# Sigma-70 and a Nanobody: Reading an Interface One Mutant at a Time

The target was the bacterial RNA polymerase subunit sigma-70, and the binder was a nanobody.

Target sequence: MTVKEYLHQAYRLDQRIKSDTMEAQNLREMAGSVSAIQYDKDRVQTSRNTEAPFARTLEKLWDLEQRIARELEMLSDLKKQIREVIEAVPDTDERMVLKYRYIHNYTWEQIGTELCADARTIRRWHGNALLHASLPENPIEI
Starting nanobody: QVQLVESGGGLVQAEGSLRLSCLVSGDIPELYIMGWYRQAPGKQREFVARILILGLTRYADSVRGRFTISKDNSKKTLYLQMGSLQPEDTAVYYCRLLDSETYWGQGTQVTVSS

This is the structural model for those sequences.
Amino acid sequence: MTVKEYLHQAYRLDQRIKSDTMEAQNLREMAGSVSAIQYDKDRVQTSRNTEAPFARTLEKLWDLEQRIARELEMLSDLKKQIREVIEAVPDTDERMVLKYRYIHNYTWEQIGTELCADARTIRRWHGNALLHASLPENPIEI
Amino acid sequence: QVQLVESGGGLVQAEGSLRLSCLVSGDIPELYIMGWYRQAPGKQREFVARILILGLTRYADSVRGRFTISKDNSKKTLYLQMGSLQPEDTAVYYCRLLDSETYWGQGTQVTVSS
């Protein structure tokens, strides 16, 4: 696994979390609607066959929330390790490029805006930063 | 930045009750998970309770049935209601907020005397 592949894992995991979070929000809205109906259960006996789709929705949401929790833990651990790798890079500009890119998921243009440099200069600093960074002893793999 | 400040710790007798609070301030994310952890002297920090994004709760086996986690979004406060306290519950209790980053409070001491 290259240093670039290792660092890029944070972006991939962040994208997976964003996708799972969007799905959780959709299921949460459905579960909220279902919960309102189930809150009236004692009045109308809603535990019959009409409850099976609601129960599956809640199960899916539970499984998804557990997955998001595990993904967030893994991303937090990965970013902590990545920060240590970045802090070992001697050059300040190179460290800032790596932080913006791999901790904050900025585009090259956004990094250029923050560092007052064009995107070509930022890409060059990034290339140099990768040459100066080293994998940790026990790199996290997602 | 997110800041977490715990309060409500103190000295209590065995079988007593205590309620911890964690005030959340700063740039609070839209989606996050919160929980309580504790660390007894000479031990590793351990999970106590967690509240998930839908409000589902999870507890360590050692506290299930005695502790209740809850959240008041209007007050931006996480709570831990601790009942039937035992000397083994003596620890520094930490509030945690997790989004793509982990934030910890400074901790609040809970001491349970026999």
């Amino acid at each position: 696994m290259t240093v670039k592949e290792y660092l890029h894992q944070a972006y991939r995991l962040d994208q997976r979390i964003k996708s799972d979070t969007m799905e959780a929000q959709n299921l949460r809205e459905m579960a909220g609607s279902v919960s309102a109906i189930q809150y009236d259960k004692d009045r109308v006996q809603t535990s019959r066959n009409t409850e099976a789709p609601f129960a599956r929705t809640l199960e899916k949401l539970w499984d998804l929330e557990q997955r998001i929790a595990r993904e967030l833990e893994m991303l937090s651990d990965l970013k902590k390790q990545i920060r240590e790798v970045i802090e070992a890079v001697p050059d300040t500009d190179e460290r800032m490029v790596l932080k913006y890119r791999y901790i904050h998921n900025y585009t090259w243009e956004q990094i250029g805006t923050e560092l007052c440099a064009d995107a070509r200069t930022i890409r060059r600093w990034h290339g140099n930063a990768l040459l100066h960074a080293s994998l940790p002893e026990n790199p996290i793999e997602i | 930045q997110v800041q977490l400040v715990e309060s409500g710790g103190g000295l209590v007798q065995a079988e007593g009750s205590l309620r911890l609070s964690c005030l959340v301030s700063g740039d609070i994310p839209e989606l996050y998970i919160m929980g309580w952890y504790r660390q007894a002297p000479g031990k590793q920090r351990e999970f106590v309770a967690r509240i998930l994004i839908l409000g589902l709760t999870r507890y360590a086996d050692s506290v299930r049935g005695r502790f209740t986690i809850s959240k008041d979004n209007s007050k931006k406060t996480l709570y831990l209601q601790m009942g039937s306290l035992q000397p083994e519950d003596t620890a520094v209790y930490y509030c945690r907020l997790l989004d793509s980053e982990t934030y910890w409070g400074q901790g609040t001491q809970v001491t349970v005397s026999s």

Every structure and every binding outcome discussed here was computed from models of the two proteins together; none was measured.

## 1. L98I

The first reference was the starting nanobody. Leu98 sat in CDR3, where its side chain rested against Leu72 and Glu73 of the target. The substitution kept the side chain greasy and the same size, but moved its branch point closer to the backbone.

This mutant was predicted to diminish binding, so the reference stayed as it was. The model did not place Ile98 reliably, so no new contacts could be read. Since size and polarity barely changed, the likely culprit was side-chain shape.

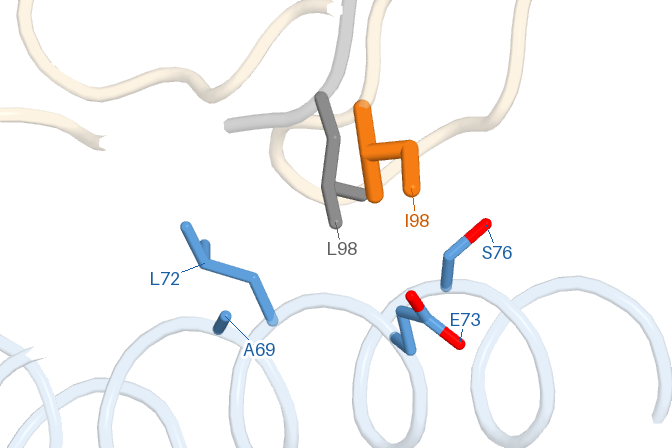
In this close-up of L98I, the old side chain is gray, the new one orange, and the target's residues, including Leu72 and Glu73, blue. Only one of the repeated predictions is pictured each time, with dashes for its possible hydrogen bonds; a bond that most other predictions lack is treated as absent in the text.

## 2. E30S

Glu30, in CDR1, made no lasting contact with the target. The substitution replaced a charged side chain with a small polar one.

Predicted binding was essentially unchanged, and the reference was kept. Ser30 found no lasting contact either. A residue that does not engage the target probably has little to lose.

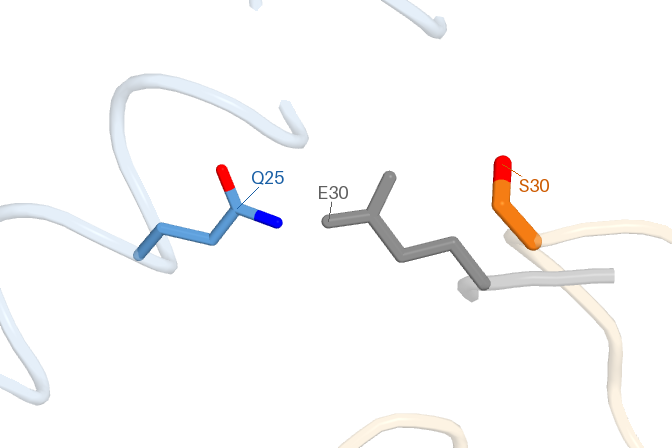
This close-up shows E30S with the target's Gln25.

## 3. L31I

Nearby in CDR1, Leu31 lay against the target's Thr21. Here again leucine gave way to isoleucine, the same swap as at position 98.

This time the substitution was predicted to boost binding, and the mutant became the new reference. Ile31 kept Thr21 and also reached the target's Lys18, presumably against the carbon chain of that lysine. The wider nonpolar contact may explain the gain.

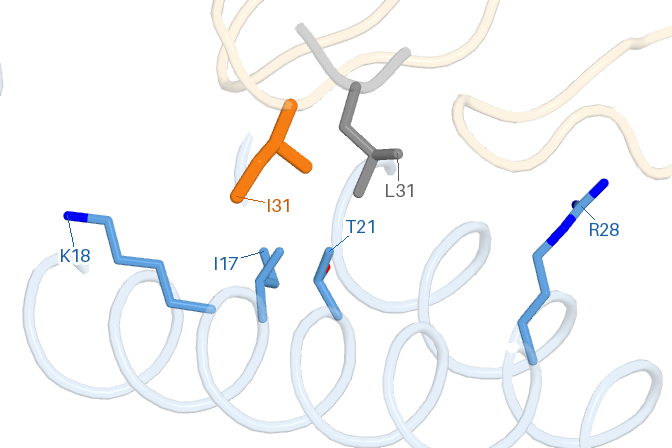
The close-up shows L31I beside the target's Ile17, Lys18, Thr21 and Arg28.

## 4. T102L

Thr102, in CDR3, held the target's Ser76 in two ways: one hydrogen bond from its side chain and another from its backbone. The substitution put a purely nonpolar side chain there.

The modelled interface deteriorated badly, and the reference stood. Leu102 had no trustworthy placement. Leucine's side chain cannot hydrogen bond, so losing that link to Ser76 was a probable cause.

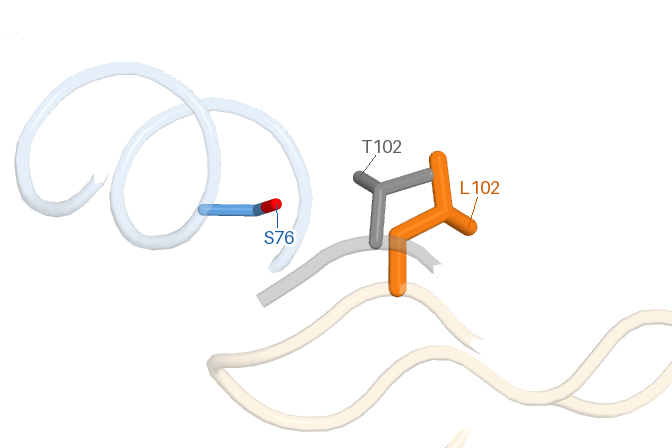
The close-up shows T102L at the target's Ser76.

## 5. L54V

Leu54 belonged to CDR2 and nestled among the target's Ala24, Gln25, Arg28 and Glu65. Valine is also nonpolar, but one carbon shorter.

The mutant was predicted to bind about as well as the reference, which was retained. Val54 still touched Ala24, Gln25 and Arg28, swapped Glu65 for Leu61, and gained a backbone hydrogen bond to Arg28. Elsewhere, the binder's Arg50 formed a hydrogen bond with the target's Gln66. These gains may have offset the smaller side chain.

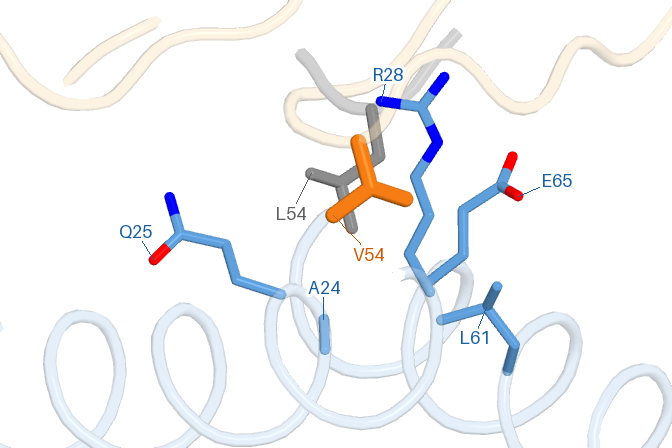
L54V is shown close up with the target's Ala24, Gln25, Arg28, Leu61 and Glu65.

## 6. L52I

Also in CDR2, Leu52 leaned on the target's Glu65. The substitution preserved its size and greasiness while changing its branching.

Binding was predicted to diminish, and the reference did not change. Ile52 still met Glu65, and Ile31 picked up the target's Ile17, but the neighboring Leu54 lost Gln25 and Arg28. The cost may therefore have fallen on the neighbor rather than at position 52 itself.

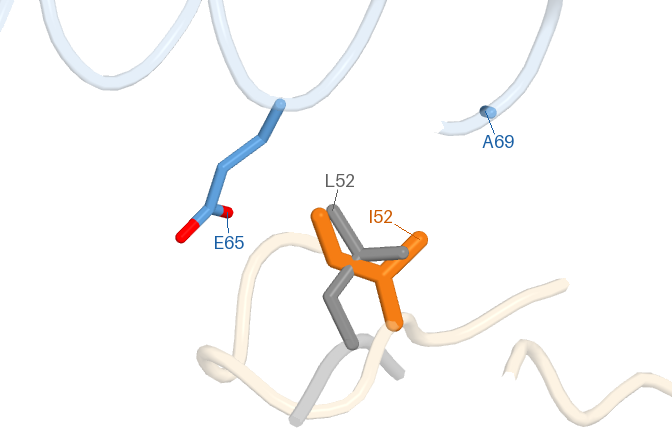
This close-up shows L52I near the target's Glu65 and Ala69.

## 7. G55Q

Gly55, in CDR2, has no side chain and made no lasting contact. Glutamine brought a long polar one.

The prediction scarcely moved, so the reference remained. Gln55 made no lasting contact either, which suggests that the added side chain neither helped nor got in the way.

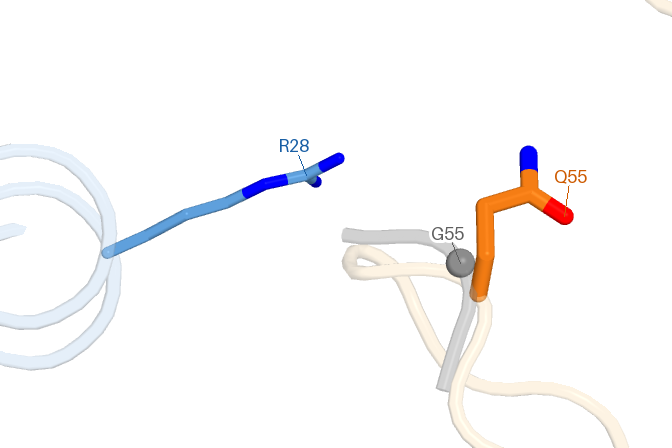
The close-up shows G55Q and the target's Arg28.

## 8. L56Y

Leu56, another CDR2 residue, lay against the target's Leu61, Trp62 and Glu65. Tyrosine offered an aromatic ring and a hydroxyl group.

The modelled interface neither improved nor deteriorated appreciably, and the reference was kept. Tyr56 covered the same three residues. Arg50 also gained a salt bridge with the target's Glu73, and Ile53 a backbone hydrogen bond to Glu65, yet the contacts do not explain why these additions brought no predicted benefit.

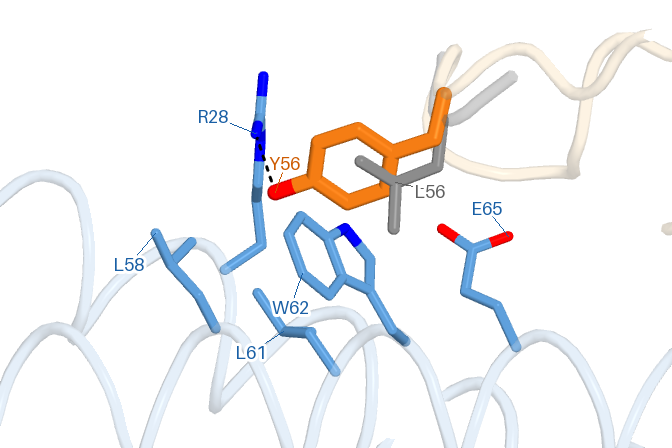
L56Y appears close up among target residues including Leu61, Trp62 and Glu65.

## 9. I33Y

In CDR1, Ile33 pressed against the target's Ala69 and Leu72, both nonpolar. The substitution introduced a larger aromatic side chain with a polar end.

This mutant was predicted to diminish binding and was not carried forward. Tyr33 could not be placed with confidence. Its extra bulk and hydroxyl group probably suited this greasy spot less well than isoleucine did.

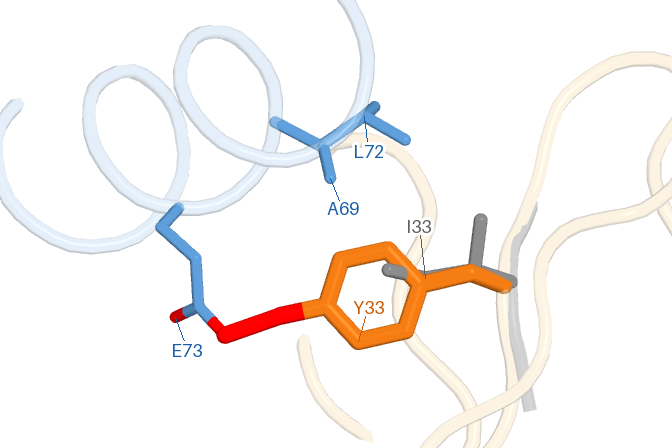
The close-up shows I33Y with the target's Ala69, Leu72 and Glu73.

## 10. L54K

Position 54 came up again. Leu54 still touched Ala24, Gln25, Arg28 and Glu65 of the target, and lysine now brought a positive charge.

The substitution was predicted to diminish binding severely, leaving the reference in place. Lys54 had no reliable pose. A positive charge close to the target's Arg28 would be expected to repel it, and nearby Glu65 evidently did not compensate in the prediction.

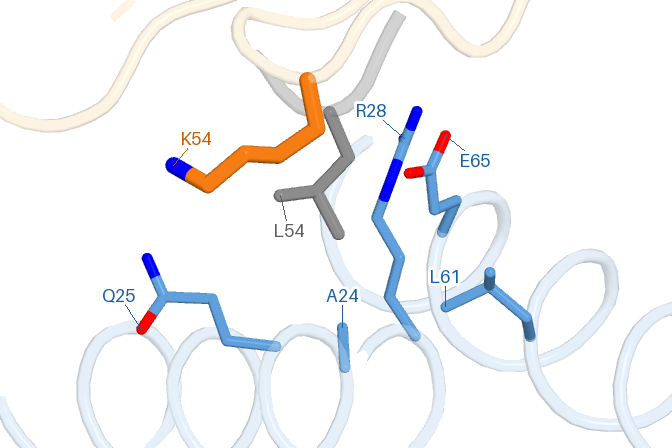
L54K is laid onto the earlier design's pose, with the target's Ala24, Gln25, Arg28, Leu61 and Glu65.

## 11. R50L, L98M, S100E and E101G

This mutant combined four substitutions. Arg50, in CDR2, had only marginal contact with the target's Gln66 and Ala69. The others were in CDR3: Leu98 met Leu72 and Glu73, Ser100 touched Leu75 and Lys79 with a hydrogen bond to Lys79, and Glu101 formed a salt bridge with Arg83.

Together they were predicted to weaken binding greatly, and the reference stood. None of the four new residues was placed dependably. Glycine cannot replace the charge that Glu101 offered Arg83, which may have contributed, but the combination does not allow the blame to be divided.

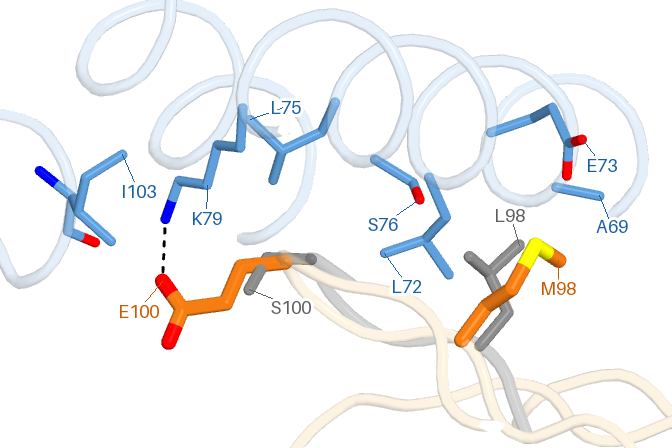
This close-up shows S100E and L98M near target residues including Leu72, Glu73, Leu75 and Lys79.

## 12. L54I

Leu54 was exchanged once more, now for isoleucine, against the same surroundings of Ala24, Gln25, Arg28 and Glu65.

Predicted binding held level, and the reference was unchanged. Ile54 kept Arg28 and Glu65, added Leu61 and a backbone hydrogen bond to Arg28, and let go of Ala24 and Gln25. As with valine, a nonpolar side chain appeared to be enough here.

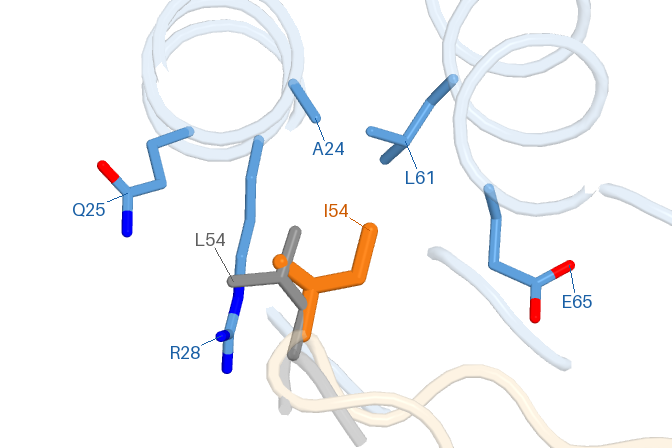
The close-up shows L54I with the target's Ala24, Gln25, Arg28, Leu61 and Glu65.

## 13. I31W

The reference carried Ile31 in CDR1, touching the target's Lys18 and Thr21. Tryptophan is nonpolar too, but far bulkier.

The modelled interface deteriorated, so Ile31 was retained. Trp31 had no dependable placement. Its size was the likeliest problem, as isoleucine already fitted this site.

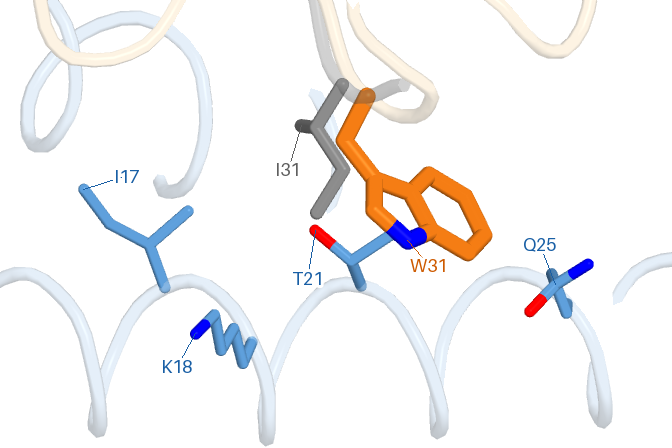
I31W is seen close up by the target's Ile17, Lys18, Thr21 and Gln25.

## 14. R58D

Arg58, near the end of CDR2, lay against the target's Gln66. The substitution reversed its charge and shortened the side chain.

The mutant was predicted to boost binding strongly, and it became the new reference. Asp58 itself only grazed Gln66. Around it, however, Arg50 gained a hydrogen bond to Gln66, Leu52 reached Gln66, and Ile53 reached Thr21. Removing the bulky arginine may have opened Gln66 to its neighbors.

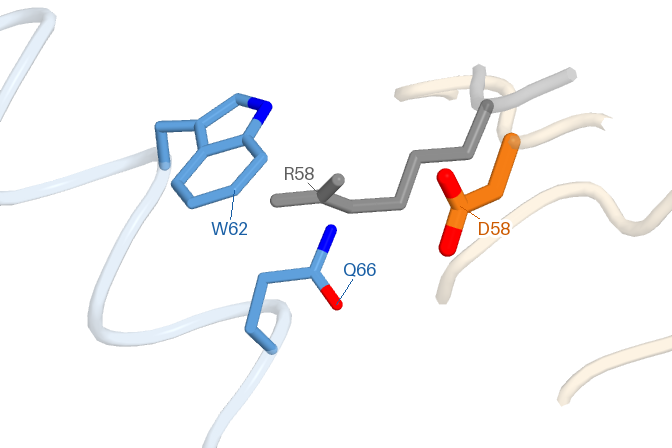
The close-up shows R58D with the target's Trp62 and Gln66.

## 15. L52W

In the new reference, Leu52 touched Glu65, Gln66 and Ala69 of the target. The substitution placed a large aromatic side chain in the same spot.

Binding was predicted to diminish drastically, and the reference was kept. Trp52 retained all three contacts and added Trp62. Meanwhile, Ile31 lost Lys18, Arg50 lost its hydrogen bond to Gln66, and Ile53 lost Thr21. The extra bulk probably disturbed the surrounding fit.

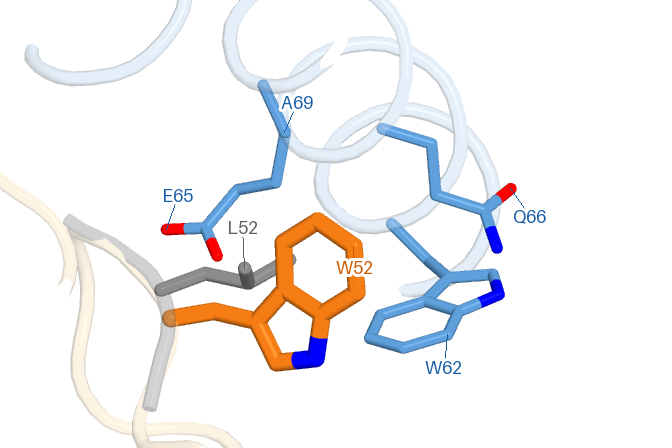
L52W is pictured close up with the target's Trp62, Glu65, Gln66 and Ala69.

## 16. I53V, L54V, D99S and S100A

Two of these four substitutions were in CDR2. Ile53 touched Thr21 and Ile68, with a backbone hydrogen bond to Glu65; Leu54 touched Ala24, Gln25, Arg28 and Glu65, with backbone hydrogen bonds to the last two. In CDR3, Asp99 skimmed Leu72, while Ser100 met Leu75 and Lys79 and hydrogen bonded to Lys79.

The combination was predicted to boost binding, and all four substitutions entered the reference. Val53 and Val54 preserved their predecessors' contacts, Ser99 lightly touched Leu72 and Ser76, and Ala100 gave up only the hydrogen bond. Ile31 gained Ile17, Gly55 a backbone hydrogen bond to Glu65, and Leu56 Leu61, though Leu52 lost Gln66. L54V alone had earlier been neutral, so the gain probably came from the other changes or from the combination.

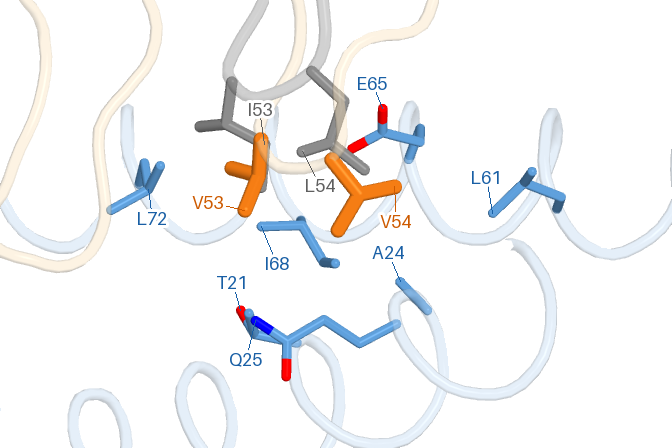
The close-up shows I53V and L54V among target residues including Thr21, Arg28's neighbor Gln25, Glu65 and Ile68.

## 17. Y59F

Tyr59, in CDR2, made only faint contact with the target's Asp40. Phenylalanine kept the ring but dropped the hydroxyl group.

Predicted binding did not shift meaningfully, and the reference stayed. Phe59 had no lasting contact, so little seemed to depend on that hydroxyl.

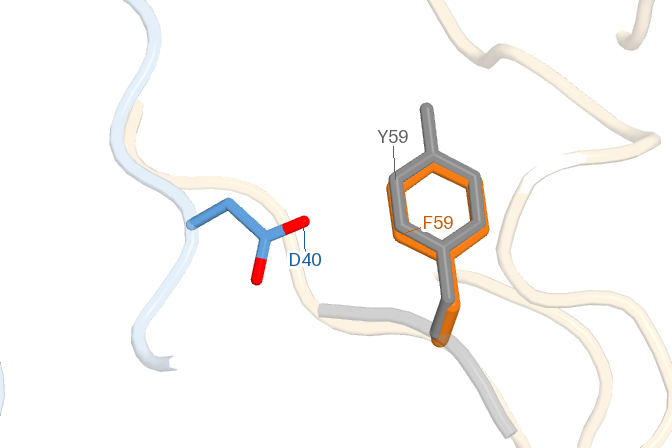
This close-up shows Y59F and the target's Asp40.

## The final design

The best design was therefore the mutant from the sixteenth trial, carrying L31I, I53V, L54V, R58D, D99S and S100A. It was predicted to bind far better than the starting nanobody.

Final nanobody: QVQLVESGGGLVQAEGSLRLSCLVSGDIPEIYIMGWYRQAPGKQREFVARILVVGLTDYADSVRGRFTISKDNSKKTLYLQMGSLQPEDTAVYYCRLLSAETYWGQGTQVTVSS

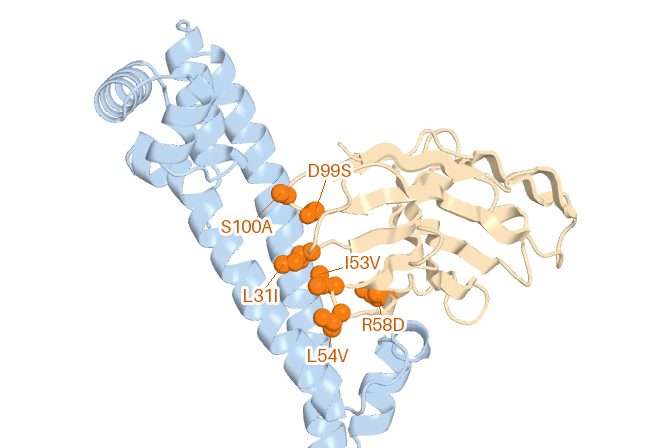
The whole final complex is shown with the target pale blue, the binder pale orange, and the side chains that differ from the start as orange spheres.

## What this target wants from a binder

The predictions favored a nonpolar center with polar contacts around it. Near Lys18 and Thr21, position 31 favored isoleucine over leucine or tryptophan. Position 33 favored isoleucine over tyrosine against Ala69 and Leu72. Leucine was the best residue tried at 52 and 98, although methionine at 98 was tested only in a group. Position 54 accepted leucine, valine or isoleucine, but not lysine beside Arg28. Position 56 accepted leucine or tyrosine.

Among the polar positions, Thr102 deserved keeping for Ser76, and aspartate at 58 was strongly preferred to arginine near Gln66. Salt bridges from Arg96 to Glu73 and from Glu101 to Arg83 looked worth preserving, though neither was tested alone. The benefits of Val53, Ser99 and Ala100 also remained unseparated. Positions 30, 55 and 59 tolerated the changes tried. Above all, the predictions advised against oversized side chains at 31, 33 and 52, and against sacrificing the hydrogen-bonding side chain at 102.